Side-chain changes in a nanobody modelled against a Listeria DUF6941 family protein

An isoleucine on an exposed strand lay at the heart of the site, flanked by a polar loop and a proline-bearing loop. The target was a DUF6941 family protein from Listeria, and the binder was a nanobody. All structures and binding outcomes were computed predictions, and none was measured.

Target sequence: MTRIASFVCCLALNQDDNQIKIVNPINTVKLKRLPNNFSFIINFTLVDFDANTENLLKVTIKDPSDKIVFDSGELPYPKGYINDNKTTNSINIALNLSNLMIESFGEYNIFIKSHEKQIDSFPLYFEEDGSYEQ

Starting binder: EVQLVESGGGLVQAGGSLRLSCAASGFTGRYLGTTWYRQAPGKEREWVAAIYSDGSTGYADSVKGRFTISRDNSKNTVYLQMNSLKPEDTAVYYCNVRTELRPWLTLGYWGQGTQVTVSS

Co-folded model of the target and the binder:
């Protein structure tokens, strides 16, 4: 039964002394003006998937009006060990999104699908930076 | 079909040696590197050693000087030579192979693990 583990949006994956570290995890992004471009990383692990039937992954992002602003297309992902009696498979997935166009403030939703079924969705918020109001 | 086969684990006396293998096949995308992790019962999984596509390597402080990671590019196999083994090296050892499928997409594949047991 496919599940998402360790989902995080972050600003970078830092390679520090042969380690990969999540840098600046984010849930809310403040922007001074729109339109704007924003770069970030979506990192998660797929776990407990059926290697024989699940072979396509799709990641989409919708803005507050449900308009698609990012679509990975269908991506093949590896089948697990077929000759092992264990059915648990896991794969870490990191998407580096460069210059995503942000045209509205509000709740954006990141959707993860496997084999045409939505596994889960995660919010990311873009809000107006009110500091310049002063 | 993508496969990772870890092998070479077993029971060894303290001071002994083992060589772990992580054989990879069926991968698509550009190879980025292979990392060995280990997990002892009741503990979190910890980083042990890594080798990258450019041949550079890194080691956790607890294994420096005792463990050596290497890659046979012709066989797509990464080895972890473990010398001077200690009881605290007892764990299940996992390899993780990273590839770049798109410039914006990295995949990290986990093996099923191989048990290493070091008796005192």
């Amino acid at each position: 039964m496919t599940r998402i583990a360790s989902f995080v949006c972050c600003l970078a994956l830092n390679q520090d002394d042969n380690q990969i570290k999540i840098v600046n995890p984010i849930n809310t992004v403040k922007l001074k003006r729109l339109p704007n471009n924003f770069s970030f990383i979506i990192n998660f692990t797929l776990v407990d998937f059926d290697a024989n039937t699940e072979n396509l992954l799709k990641v989409t992002i919708k803005d507050p009006s449900d308009k698609i602003v990012f679509d990975s297309g269908e991506l093949p992902y590896p089948k697990g060990y077929i000759n092992d009696n264990k059915t648990t498979n896991s794969i870490n997935i990191a998407l580096n999104l460069s210059n995503l166009m942000i045209e509205s403030f509000g709740e954006y939703n990141i959707f993860i699908k496997s084999h045409e079924k939505q596994i889960d969705s995660f919010p990311l918020y873009f809000e107006e930076d009110g500091s310049y109001e002063q | 079909e993508v496969q990772l086969v870890e092998s070479g684990g077993g029971l060894v006396q303290a001071g002994g040696s083992l060589r772990l293998s992580c054989a990879a096949s069926g991968f698509t995308g550009r190879y980025l590197g292979t990392t060995w992790y280990r997990q002892a019962p009741g503990k979190e999984r910890e980083w042990v050693a890594a080798i990258y596509s450019d041949g550079s390597t890194g080691y956790a402080d607890s294994v420096k000087g005792r463990f050596t990671i290497s890659r046979d590019n012709s066989k797509n196999t990464v080895y972890l030579q473990m010398n001077s083994l200690k009881p605290e090296d007892t764990a299940v050892y996992y390899c993780n192979v990273r590839t770049e499928l798109r410039p914006w997409l990295t995949l990290g594949y986990w093996g099923q693990g191989t048990q290493v047991t070091v008796s005192s």

Numbering ran sequentially along each chain, without an antibody scheme. Initially, binder CDR3 residues Trp104, Thr106 and Gly108 paired backbone to backbone with target Asn96, Ala94 and Asn92. Each step altered the running best, and only improvements were carried forward.

In step 1, given R102Y, T106Y and G108R, predicted binding dropped. Binder Arg102 had grazed target Leu75, while the other two residues had paired with the strand. The variant could not be placed reliably, so no single change could be blamed.

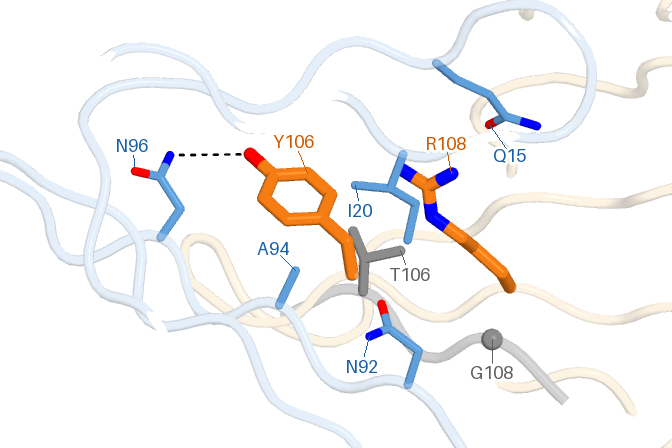
T106Y and G108R near target Asn92, Ala94 and Asn96, with old side chains gray, new ones orange and target residues blue. In every panel, a dashed line is a polar contact in that particular model; the text counts only contacts that most of the models share.

Judged against the running best, Y52R, E100Q and L101Y in step 2 improved modelled binding. In CDR2, Arg52 kept the tyrosine's contact with target Gln15 and added hydrogen bonds to that residue's backbone and to Asn18. In CDR3, Tyr101 rested on target Pro76, which leucine had only brushed, while position 100 still had no lasting contact. Binder Leu4 lost its backbone bond to target Tyr81. All three changes were kept.

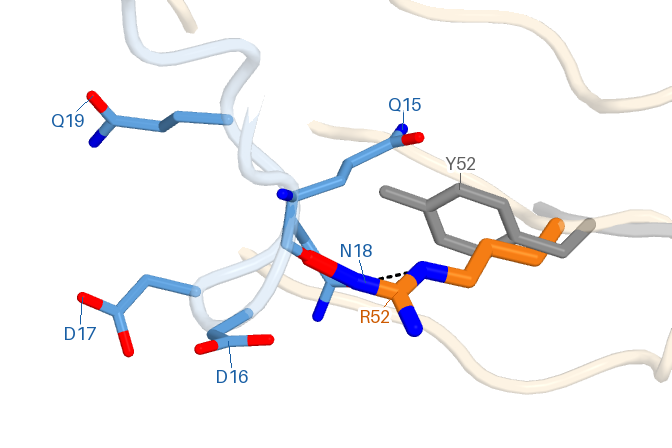
Y52R beside target Gln15, Asp16 and Asn18.

Following R98K and L107W in step 3, predicted binding was greatly reduced. In CDR3, Arg98 had lain against target Ile20, and Leu107 against target Ile91 and Ile93. No dependable pose emerged. Tryptophan may have been too bulky, but its effect was not isolated.

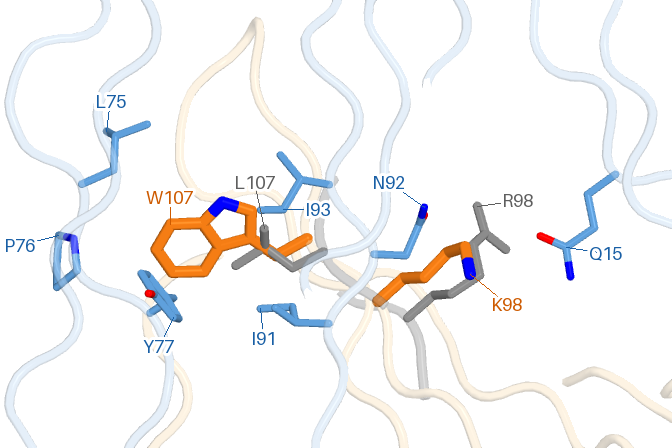
L107W and R98K with target Gln15, Ile91 and Ile93.

Step 4 concerned R98V and L107I, which hurt computed binding. Binder Val98 lost the contact with target Ile20, Ile107 met target Leu75 instead of the strand isoleucines, and binder Trp104 left target Leu95. Either shorter reach at 98 or altered branching at 107 could have been responsible.

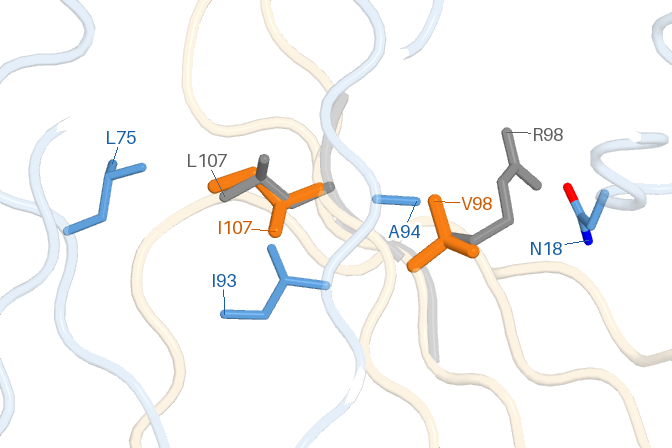
L107I and R98V near target Asn18, Leu75 and Ile93, with the old binder laid onto the new pose.

Should the binder carry R98Q, W104L and G108L, as in step 5, its affinity was expected to fall sharply. Binder Trp104 had covered target Ser72, Leu75 and Leu95, a patch leucine would probably fill less well. With the neighbours of target Ile20 and Asn92 also replaced and no trustworthy pose, the cause remained open.

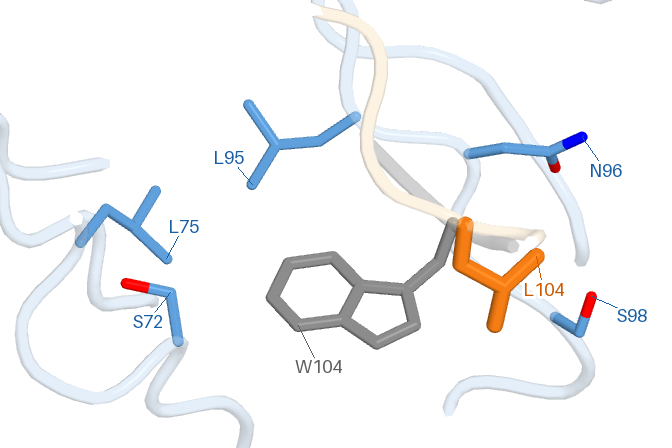
W104L near target Ser72, Leu75 and Leu95, with the variant laid onto the earlier design's pose.

If tested, L107E from step 6 was expected to come out far behind the running best. The complex could not be modelled confidently. This lone change put a carboxylate where leucine had met target Ile91 and Ile93, and burying a charge against hydrocarbon was probably costly.

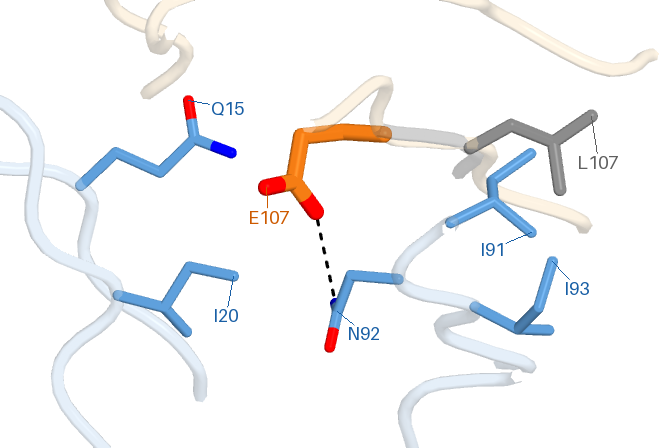
L107E beside target Ile91 and Ile93.

In step 7, given G58L and Y109L, predicted binding declined. In CDR2, Leu58 reached target Asp17 and Asn18, where glycine had only skimmed Asn18, and binder Trp104 gained target Phe70. In CDR3, Leu109 kept target Pro78 but lost Ile91. The tyrosine's bridge between loop and strand may have mattered more than those gains.

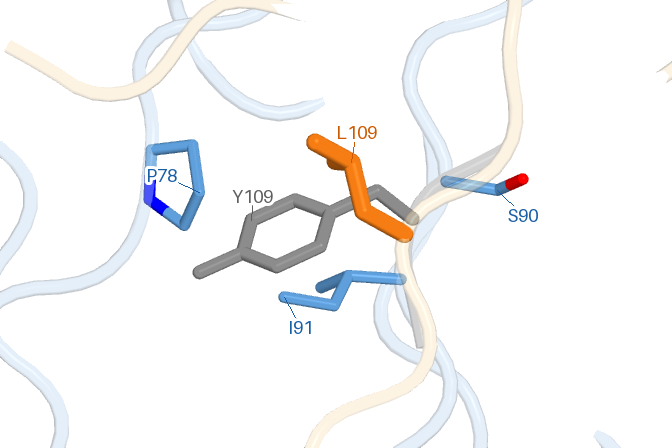
Y109L with target Pro78, Ser90 and Ile91.

Compared with the running best, L105Y in step 8 conferred improved modelled binding and was retained. Binder Tyr105 preserved leucine's contacts with target Leu75 and Leu95, added Pro76 and Ile93, and hydrogen-bonded to the Pro76 backbone. A ring tipped with a hydroxyl apparently suited this nonpolar patch with a polar rim. The pose shifted, bringing binder Leu107 onto target Tyr77 and binder Gln112 onto target Asn85.

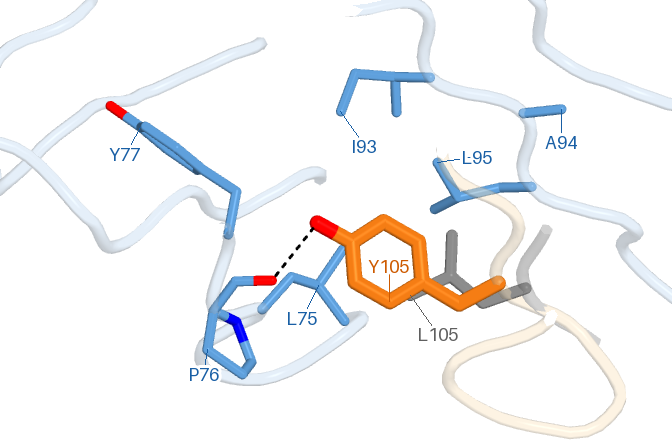
L105Y among target Leu75, Pro76, Ile93 and Leu95.

Following Y101L and G108R in step 9, predicted binding was enhanced, and both were kept. Binder Leu101 gave up most of the contact with target Pro76. Binder Arg108 maintained the backbone pairing with target Asn92 and laid its long side chain against Ile20, which plausibly helped. As the pose moved, binder Leu4, Thr35 and Tyr37 gained hydrogen bonds to target Tyr81, Asp17 and Asn18, respectively, while binder Arg52 lost its bond to target Gln15.

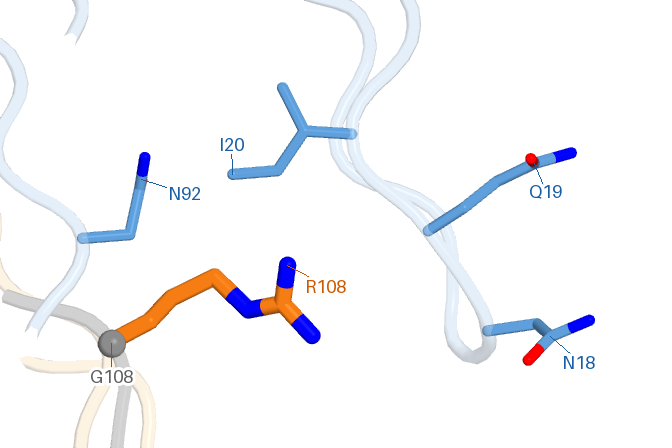
G108R near target Asn18, Ile20 and Asn92.

Step 10 brought Y31F and T106Y, which helped computed binding and were carried forward. Position 31 in CDR1 had no persistent target contact in either form. Binder Tyr106 kept the backbone bond to target Ala94 and added packing against Asn96, making it the likelier contributor, although it was not tried alone. Framework Arg45 gained target Thr87, and binder Leu107 lost target Ile91.

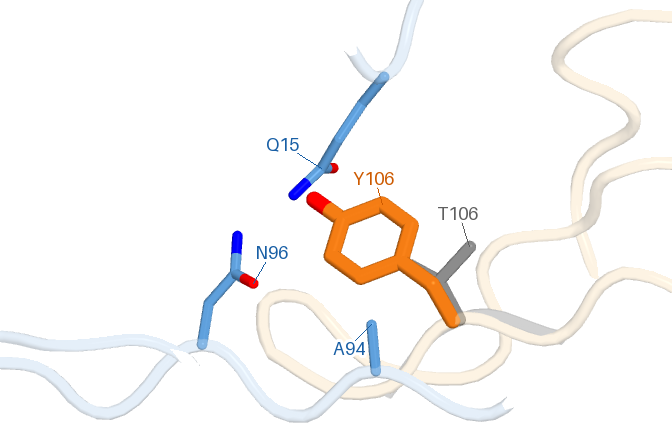
T106Y with target Gln15, Ala94 and Asn96.

Were the binder to carry G33A, A50P and Y106L, as in step 11, its affinity was predicted to fall steeply. No reliable pose was found. The ring against target Asn96 was gone, but the other changes, at CDR1 and CDR2 positions without stable target contacts, might also have strained the nanobody's fold.

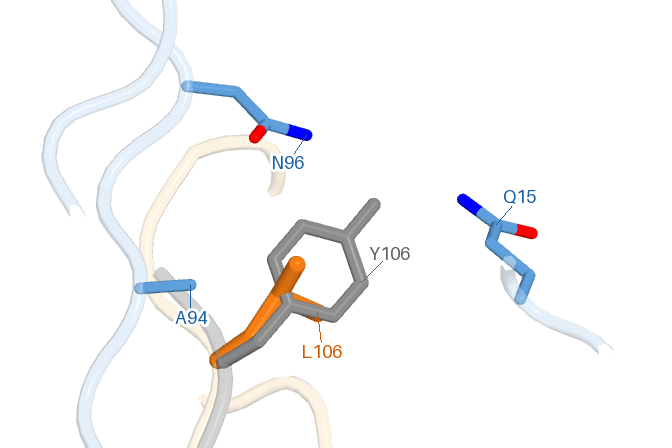
Y106L with target Gln15, Ala94 and Asn96.

If tested, R98G, Y106T and R108G from step 12 were expected to trail the running best by a wide margin. Backbone pairing with target Ala94 and Asn92 survived in a shifted pose. However, binder position 98 lost target Gln15, 106 lost target Asn96, and 108 lost target Asn18 and Ile20. These side chains together seemed to add much beyond the pairing.

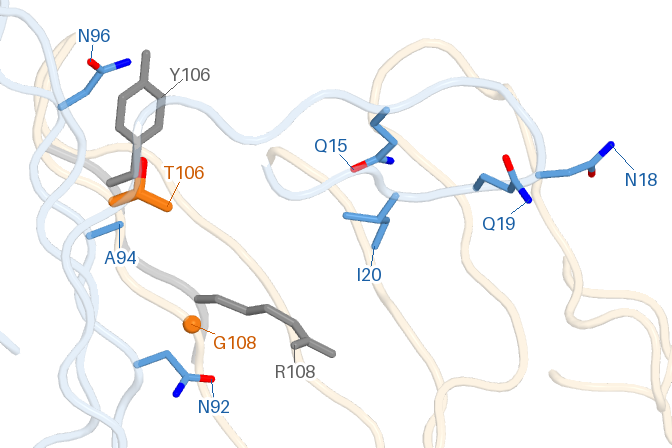
R108G and Y106T near target Asn18, Ile20, Asn92 and Asn96.

In step 13, given R52Y and R102Y, modelled binding dropped. Binder Arg52 had by then disengaged, whereas Tyr52 touched and hydrogen-bonded to target Asp17. Binder Tyr102 settled on target Leu75, which arginine had merely grazed. These gains did not explain the decline, although binder Arg108 also lost target Ile20.

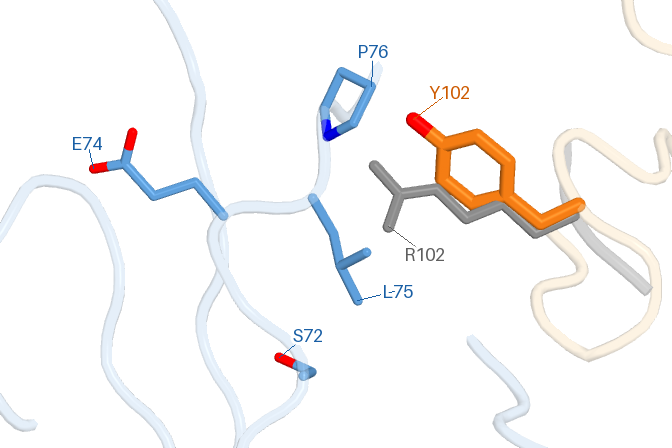
R102Y near target Glu74, Leu75 and Pro76.

Judged against the running best, R52Y, T99V and R102Y in step 14 conferred better predicted binding and were adopted. Binder Tyr52 now lay against target Asp16 and Asn18, and Tyr102 against target Leu75 and Pro76. Binder Ser53 and Arg98 gained hydrogen bonds to target Asp16. Only T99V distinguished this variant from the previous one, yet neither residue at 99 steadily touched the target, suggesting an indirect effect on CDR3 shape.

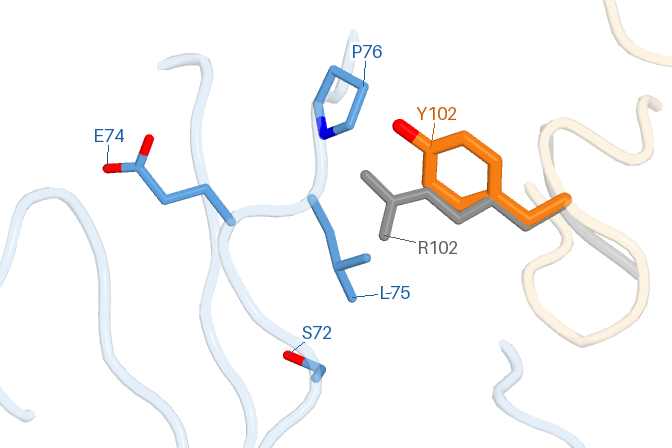
R102Y with target Ser72, Leu75 and Pro76.

Following Y106T, L107Y and R108G in step 15, computed binding was greatly reduced. Binder Thr106 lost the packing against target Gln15 and Asn96. Binder Gly108 forfeited arginine's contact with target Ile20 and its hydrogen bonds to the backbone of Asn14, Gln15, Asp17 and Asn18. In the shifted pose, binder Tyr107 met target Pro78 and Ile91 instead of Tyr77 and Ile93. Again, strand pairing persisted but apparently could not compensate.

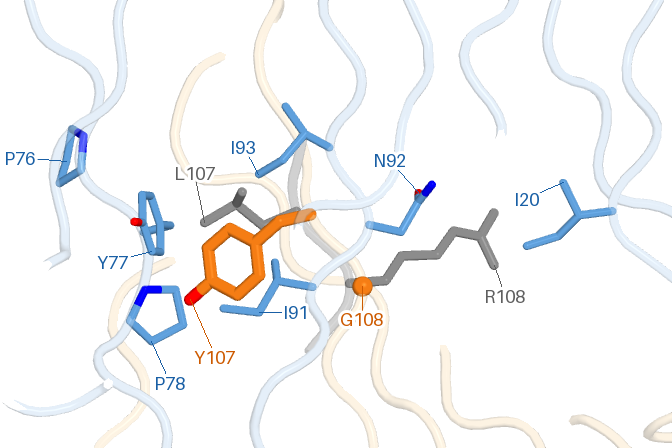
R108G and L107Y among target Ile20, Tyr77, Pro78, Ile91 and Ile93.

Step 16 involved R98K, Y102F and L107N, which severely hurt predicted binding and left the pose uncertain. Binder Arg98 had formed a salt bridge with target Asp16, and Tyr102 had covered target Leu75 and Pro76. Their replacements were conservative, so polar Asn107, replacing the leucine against target Tyr77 and Ile93, was a plausible but unproven cause.

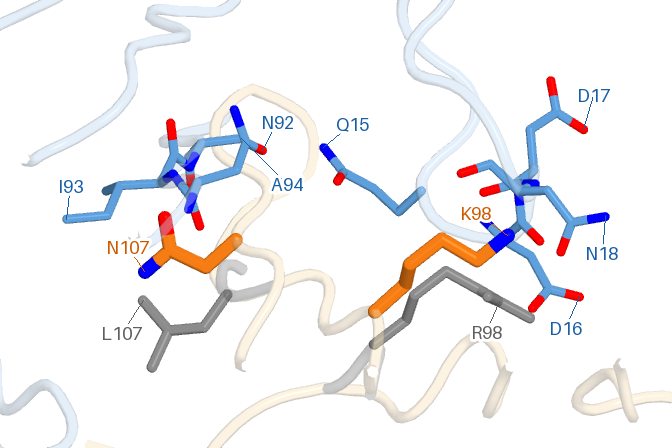
R98K and L107N near target Asp16 and Ile93, with the variant laid onto the earlier design's pose.

The overall best came from step 14 and was predicted to bind far better than the start. It carried Y31F, T99V, E100Q, R102Y, L105Y, T106Y and G108R, with positions 52 and 101 back at their starting residues.

Final binder: EVQLVESGGGLVQAGGSLRLSCAASGFTGRFLGTTWYRQAPGKEREWVAAIYSDGSTGYADSVKGRFTISRDNSKNTVYLQMNSLKPEDTAVYYCNVRVQLYPWYYLRYWGQGTQVTVSS

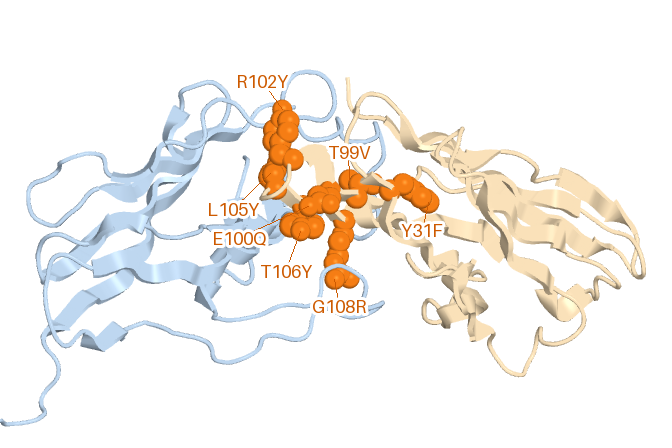
The final complex, with the target pale blue, the binder pale orange and side chains differing from the start as orange spheres.

The predictions favored a CDR3 paired with the target strand through binder positions 104, 106 and 108, with substantial side chains on both faces. On the nonpolar side, they favored aromatic binder residues Tyr102, Trp104 and Tyr105 around target Leu75, Leu107 against target Ile93, and Tyr109 spanning target Pro78 and Ile91. Toward the polar loop, they favored binder Tyr106 and the long hydrogen-bond donors Arg98 and Arg108, with Val99 as indirect support. They disfavored a negative charge at 107 and trimming 106 and 108 together. Every variant replacing binder Leu107 or Arg98 fared worse in the models, although only L107E was examined alone.